Minibinder design against a DUF2591 protein

The starting design is a 93-residue minibinder that lays its strands against the strands and loops of a DUF2591 domain-containing protein from Burkholderiales.

Target sequence, possibly a single domain: MKVSEMSGASLNYWVARAEGVDHAIATRDAMNYRPSEVWSQGGPIIDRERITVNAWQDGSGEWTADVERATGPIAAYGGKTALIAAMRAYVASKFGEEVPDAGI

Starting binder: GKEIKLLLAIYRKDGTYIKVPVAITEEKEKTNVEQVKEKAREALGDPKAKVKVKLLEDDGKAELPEEDVTEEEFKKAIEEAKGRILVVYVFVQ

This is the structural model for those sequences.
Amino acid sequence: MKVSEMSGASLNYWVARAEGVDHAIATRDAMNYRPSEVWSQGGPIIDRERITVNAWQDGSGEWTADVERATGPIAAYGGKTALIAAMRAYVASKFGEEVPDAGI
Amino acid sequence: GKEIKLLLAIYRKDGTYIKVPVAITEEKEKTNVEQVKEKAREALGDPKAKVKVKLLEDDGKAELPEEDVTEEEFKKAIEEAKGRILVVYVFVQ
Repeated sequence: MKVSEMSGASLNYWVARAEGVDHAIATRDAMNYRPSEVWSQGGPIIDRERITVNAWQDGSGEWTADVERATGPIAAYGGKTALIAAMRAYVASKFGEEVPDAGI
Repeated sequence: GKEIKLLLAIYRKDGTYIKVPVAITEEKEKTNVEQVKEKAREALGDPKAKVKVKLLEDDGKAELPEEDVTEEEFKKAIEEAKGRILVVYVFVQ
């Protein structure tokens, strides 16, 4: 499964895994833990990880986000919302572009 | 032409940098490198800035390049980043 294409429950699950939540709990919480949709859940991750979020000013309403290491940006991702872009970049910063299908 | 969305990491001589999302268009008259340079100069507010354009190498280091990335390498990187945002490094000389 490509992180660049993830949204909804799959993306939220992998954010939980990036946060260190084990598989059983991450699966059980999939209806309530929605950091890619709920600012109060995703915002603390953006703040802690210093994720850069940019709005495209081209009328598309789209966003890009990136996570850095000492050498500069290491994961840059798009999304329909700032949270989607940021959570994609975060997940990829931990696991890369490819992750297993979670079956959700 | 086809629009290509990139993230530019523009490094100044003092080692500070800015990140700018830009769009370039495949054209017959301007190369991808030329368009990136134009976008970088706009972001810097310096139409005469001397810049070199590089893609991220295997070790992830952002070092001052002697040469621009080739158009062949750039086009390959665009195809390989399909679905992601390609990061392009620009160094002020």

All structures and outcomes here are computed predictions, with nothing measured at the bench.

On the binder's first two strands, K5 pairs with target D58 and E62, K19 pairs with target D66 and E68, and K5 and P21 lean on target W56. Binder L7, A9, V87 and Y89 gather around target P73, while I85, on the fourth strand, forms a backbone hydrogen bond with target A76. This design is the first reference. Each candidate mutates the current reference and is compared with it.

For L7E with Y17T, the model expects binding to hold. Binder E7 hydrogen-bonds to target N54 and T64 but sits near the like-charged D66, and the shorter T17 loses the hydrogen bond to target E68. Gains and costs may cancel, and the reference stays.

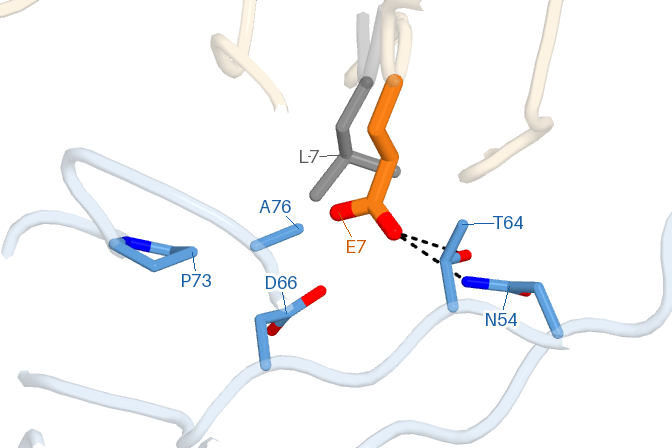
L7E near target N54, T64 and D66, with the old side chain gray, the new one orange and target residues blue. Each close-up shows one of several predicted models, with close polar atoms joined by dashes; some don't hold up in repeat predictions, and the text doesn't count them.

Per the model, binding after L7M with V87W moves sharply downward. Both original residues rest against target P73, and the mutant cannot be placed reliably. Tryptophan may be too bulky here, but its effect is not isolated. Both mutations are dropped.

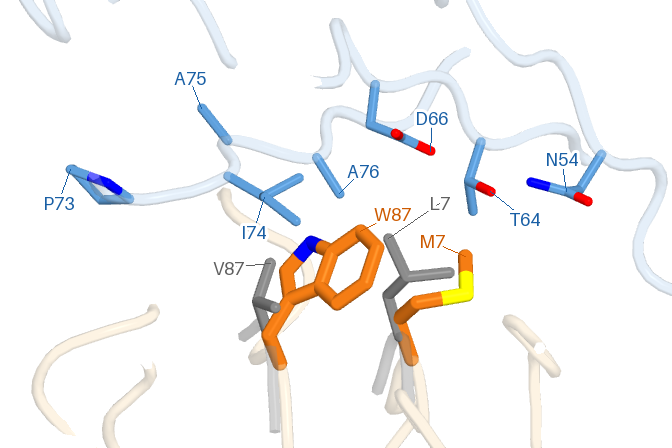
V87W and L7M near target D66, P73 and A76.

With L6F installed, the candidate is predicted to be an equivalent binder. This first-strand position only grazes target W56 with either side chain, so the ring seems to have little to engage. The binder keeps L6.

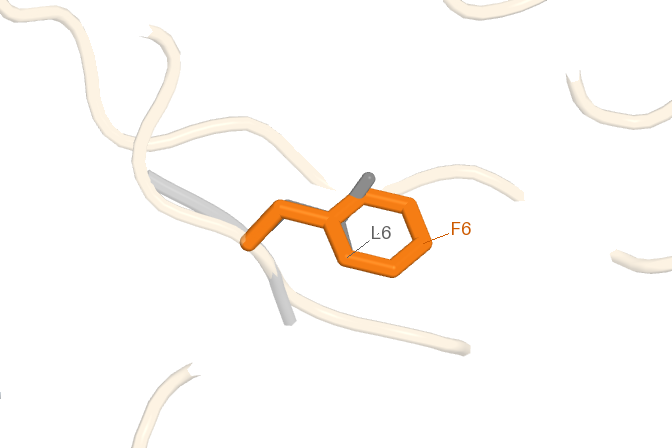
L6F, with no target residue close enough to draw.

Carrying K5W, the binder is impaired in predicted binding, and no reliable bound arrangement emerges. Lysine offers a hydrocarbon stem to target W56 and a positive tip to D58 and E62. Tryptophan lacks that charge and adds bulk, either of which could matter. K5 stays.

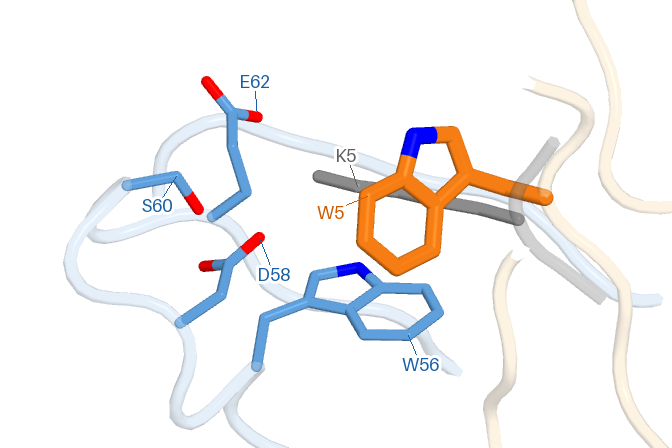
K5W near target W56, D58 and E62.

With G83S, modelled binding stays put. The loop glycine only brushes target S4, whereas serine touches and hydrogen-bonds to target E5. A peripheral bond may gain little over one to water, and the mutation is set aside.

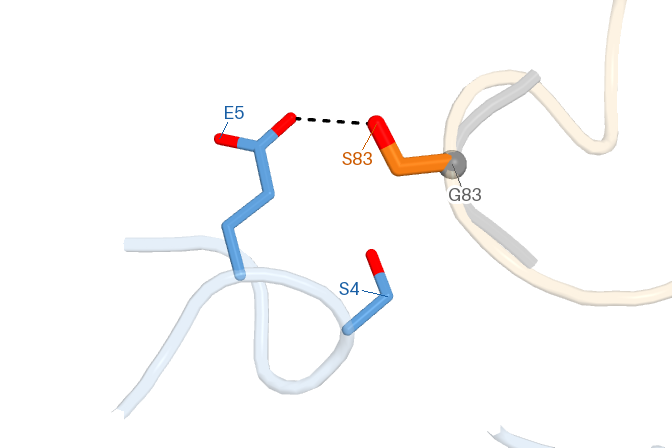
G83S near target S4 and E5.

For E57K, the model expects binding to rise. The loop glutamate has no lasting target contact and lysine merely skims target I74, so direct contacts do not explain the gain. Elsewhere, binder V87 gains a backbone hydrogen bond with I74, and binder R84 meets target A75. The charge reversal may help the fourth strand settle. This candidate becomes the reference.

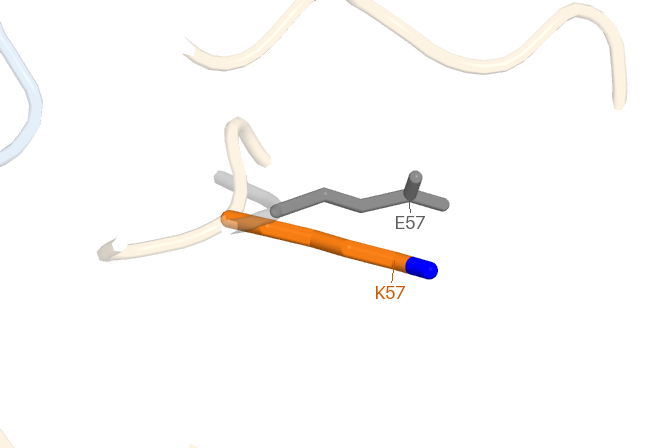
E57K, with no target residue close enough to draw.

Per the model, binding after A23R moves upward. Alanine on the second strand hardly reaches target W56. Arginine lies against that ring, forms salt bridges with target D58 and E62, and hydrogen-bonds to target S60. Its length and charge appear well suited to an aromatic residue flanked by acids. A23R is carried forward.

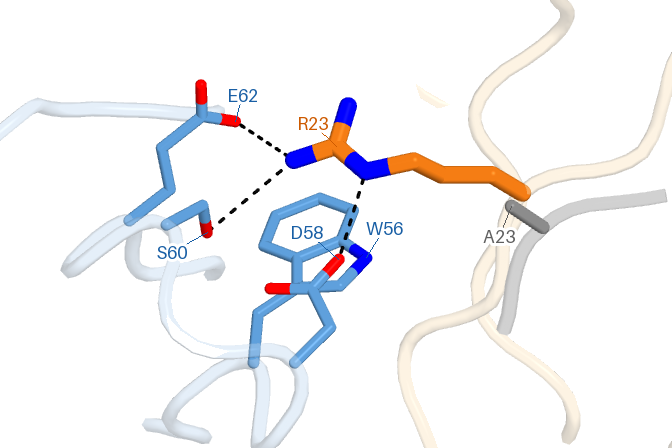
A23R near target W56, D58, S60 and E62.

With R23A and Y89N installed, the candidate is predicted to be a far inferior binder. Alanine gives up the arginine's salt bridges and packing, while the short asparagine on the fourth strand loses the hydrogen bond to the backbone of target P73. Weakening separate patches together may explain the size of the drop. Neither is kept.

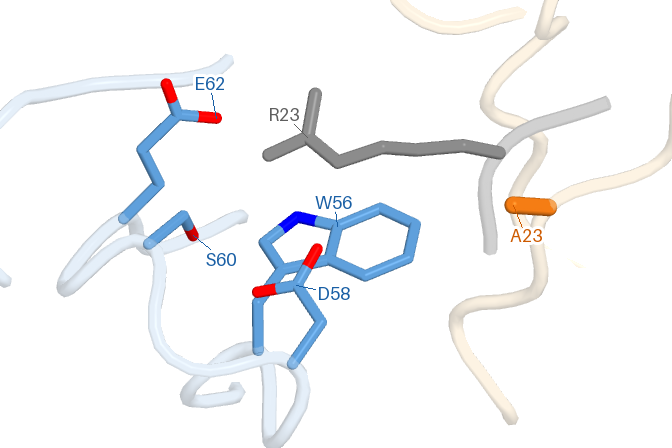
R23A near target W56, D58, S60 and E62.

Carrying L7Q and V87Y, the binder is essentially unchanged in predicted binding. Binder Q7 still touches target A76 and adds a hydrogen bond to T64. Binder Y87 keeps its backbone bond to target I74 and adds a hydrogen bond to D66. The cost of taking polar groups out of water may offset these bonds. The reference stands.

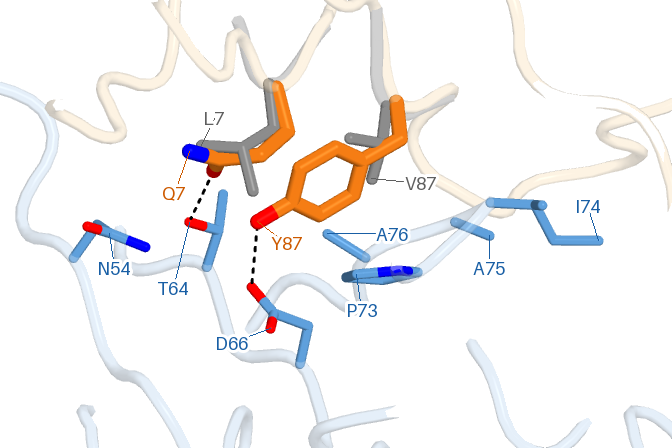
V87Y and L7Q near target T64, D66, I74 and A76.

With R23Y and L86A, computed binding goes down. Tyrosine rests on target W56 and D58 but loses the salt bridges and the bond to target S60. Binder position 86 only grazes target I74 either way. The lost charge is a plausible cause, though L86A may contribute, and both are discarded.

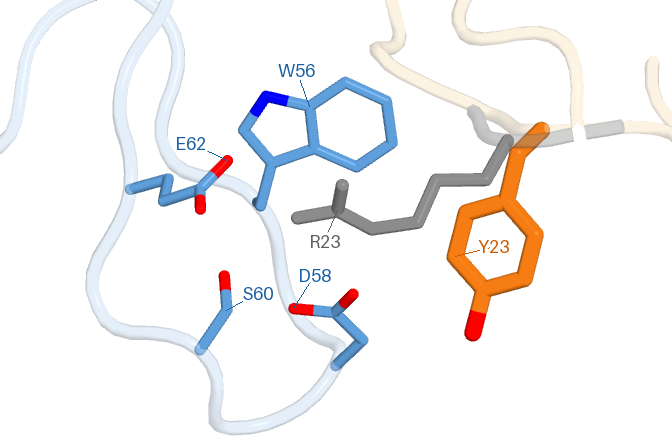
R23Y near target W56, D58, S60 and E62.

For N32Y with Y89H, the model expects binding to fall. Position 32, in the binder's first helix, has no persistent target contact before or after, and histidine preserves the bond to the backbone of target P73. These contacts leave the decline unexplained. The reference is retained.

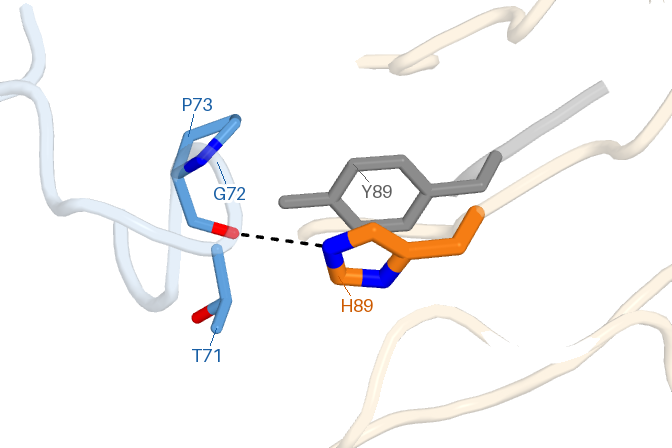
Y89H near target T71, G72 and P73.

Per the model, binding after P21V with V22F moves steeply downward. Binder V21 keeps proline's contacts with target N54 and W56 and adds T64, while position 22 still only skims W56. Farther off, binder I85 loses its backbone bond to target A76, suggesting that these second-strand changes disturb how the sheet sits. The pair is dropped.

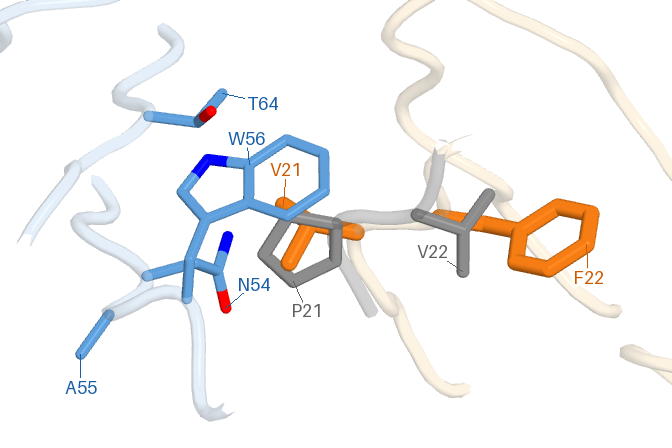
P21V and V22F near target N54, W56 and T64.

With V22G installed, the candidate is predicted to be an inferior binder. Neither residue makes much contact with target W56. Valine favors strand geometry and glycine is flexible, so the mutation may loosen the strand that presents binder P21 and R23. V22 stays.

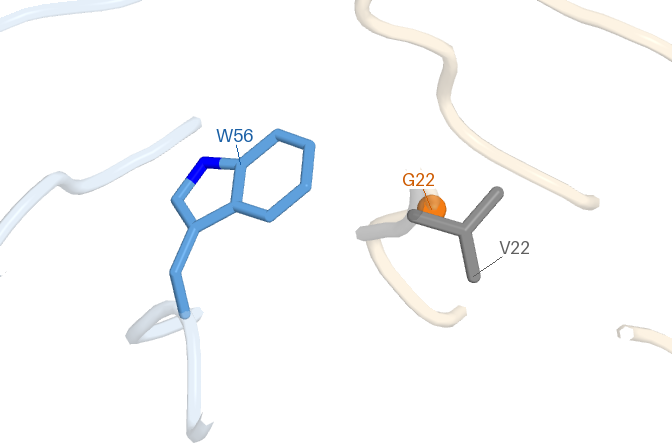
V22G near target W56.

Carrying L6V and K19Y, the binder is impaired in modelled binding. Position 6 remains at the fringe of target W56. Tyrosine trades the salt bridges to target D66 and E68 for a hydrogen bond to E68 and contact with T52 and P73, probably a poor exchange beside these acids. Neither mutation is adopted.

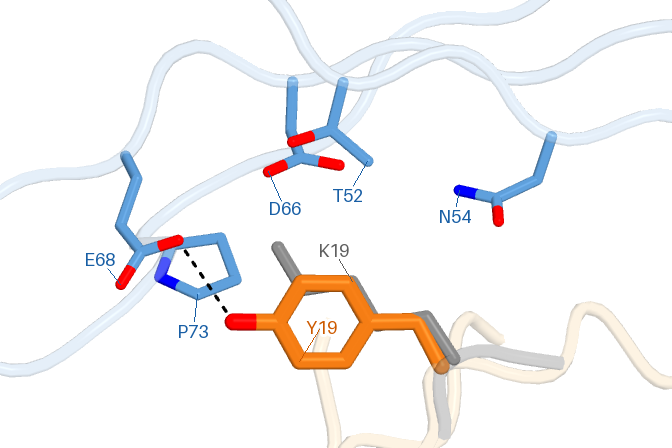
K19Y near target T52, D66, E68 and P73.

With K19Y alone, predicted binding also goes down. Here the ring lies against target T52 and N54, and the salt bridges are again gone. The loss does not require L6V, which supports a preference for positive charge at this site. The binder keeps K19.

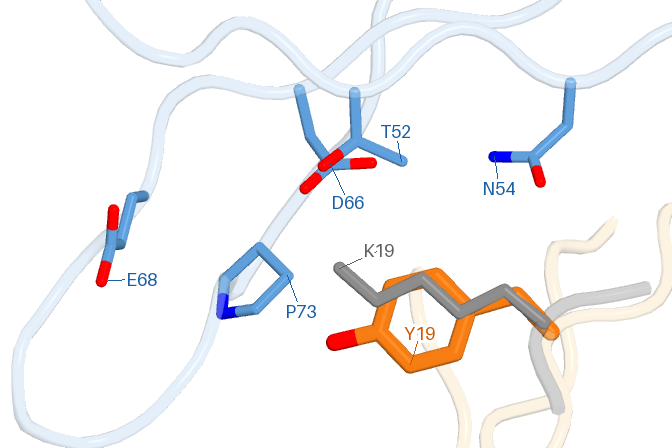
K19Y near target T52, N54, D66 and E68.

For D59G with R84Y, both in binder loops, the model expects binding to rise. Tyrosine keeps arginine's contacts with target A75, Y77 and E97, although the salt bridge to E97 is lost. Glycine just reaches target T71, where aspartate has no stable contact. The ring may fit this surface better, or glycine may relax its loop, but the effects cannot be separated. Both enter the reference.

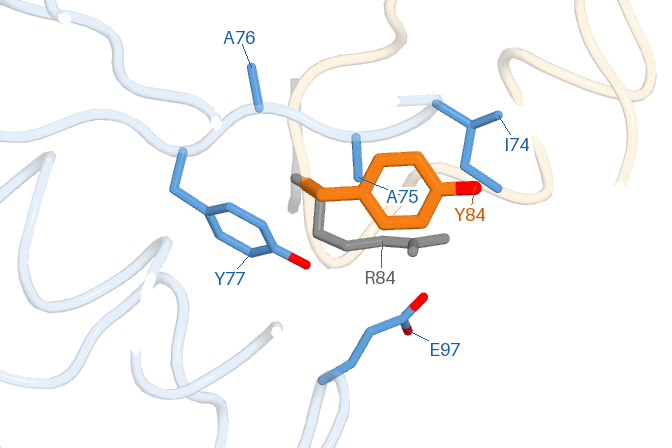
R84Y near target A75, Y77 and E97.

Per the model, binding after D58N with L86S moves neither up nor down. Binder position 58 loses a faint contact with target I74, and position 86 keeps an equally faint one. Little changes at the interface, and neither mutation is carried forward.

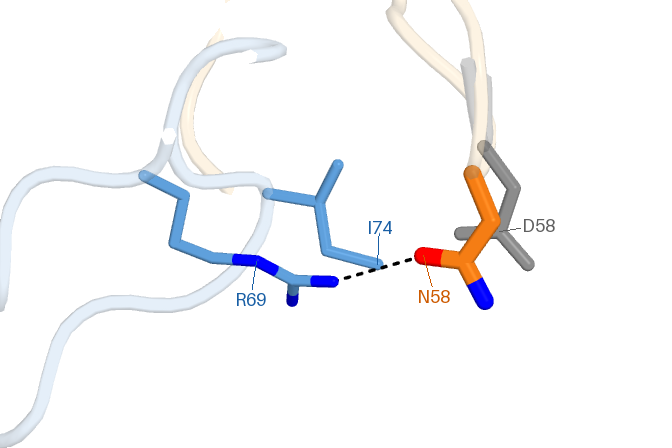
Binder D58N near target R69 and I74.

With E66A installed, the candidate is expected to be an equivalent binder. This binder loop position has no sustained target contact as either residue, which fits the neutral result. The reference stays.

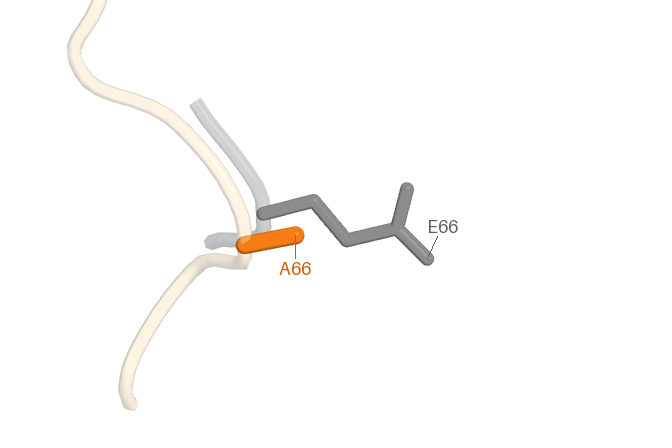
E66A, with no target residue close enough to draw.

Carrying D58E and A62P, the binder is improved in predicted binding. Where aspartate only brushes target I74, the longer glutamate forms a salt bridge with target R69. Proline brings binder position 62 into light contact with target G72, and binder G60 gains a backbone hydrogen bond to that same glycine. Longer reach and a stiffer loop may both contribute, and both mutations are kept.

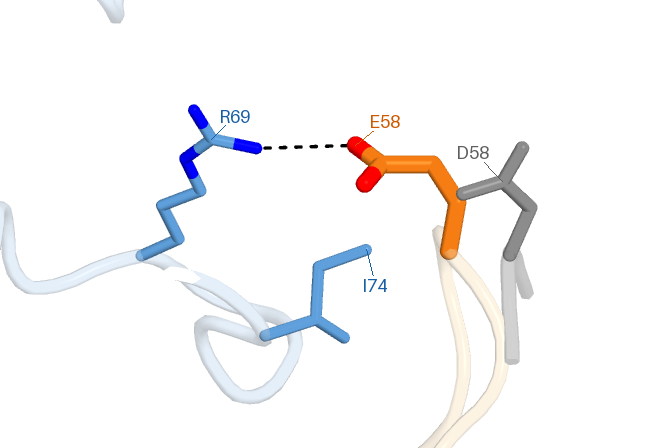
Binder D58E near target R69 and I74.

The best design carries A23R, E57K, D58E, D59G, A62P and R84Y. It is predicted to bind far better than the starting design, with a confidently modelled interface.

Final binder: GKEIKLLLAIYRKDGTYIKVPVRITEEKEKTNVEQVKEKAREALGDPKAKVKVKLLKEGGKPELPEEDVTEEEFKKAIEEAKGYILVVYVFVQ

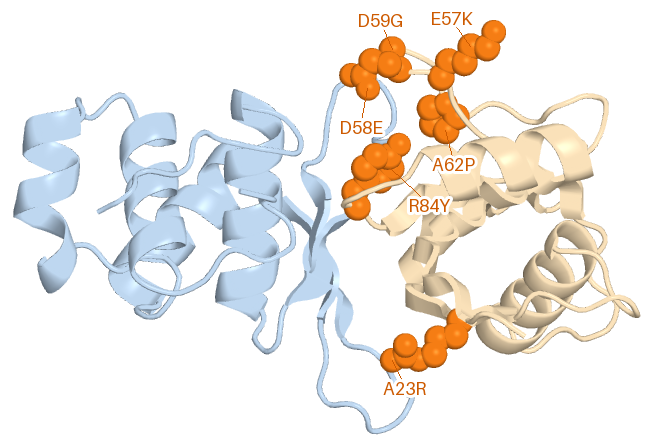
The final complex, with the target pale blue, the binder pale orange and side chains that differ from the start as orange spheres.

The predictions favor long, positive side chains facing this target's acids: binder K5 near target E62, R23 at target D58 and E62, and K19 at target D66 and E68. Binder K5, P21 and R23 also cover target W56. Along the fourth strand, binder I85 and V87 supply nonpolar packing and backbone bonds to target A76 and I74, and Y89 bonds to the backbone of target P73. In the binder's loops, the predictions favor lysine at 57. They also favor glutamate at 58 toward target R69 and tyrosine at 84 against target Y77, though these were tested only alongside P62 and G59, respectively.

The changes to avoid in the binder are aromatic replacements for the charges at 5, 19 and probably 23, and glycine at 22. Pairs that replace P21 or Y89, or put tryptophan at 87, also fare poorly in the model. Extra side-chain hydrogen bonds from positions 7, 83 or 87 bring no predicted gain in the candidates that form them.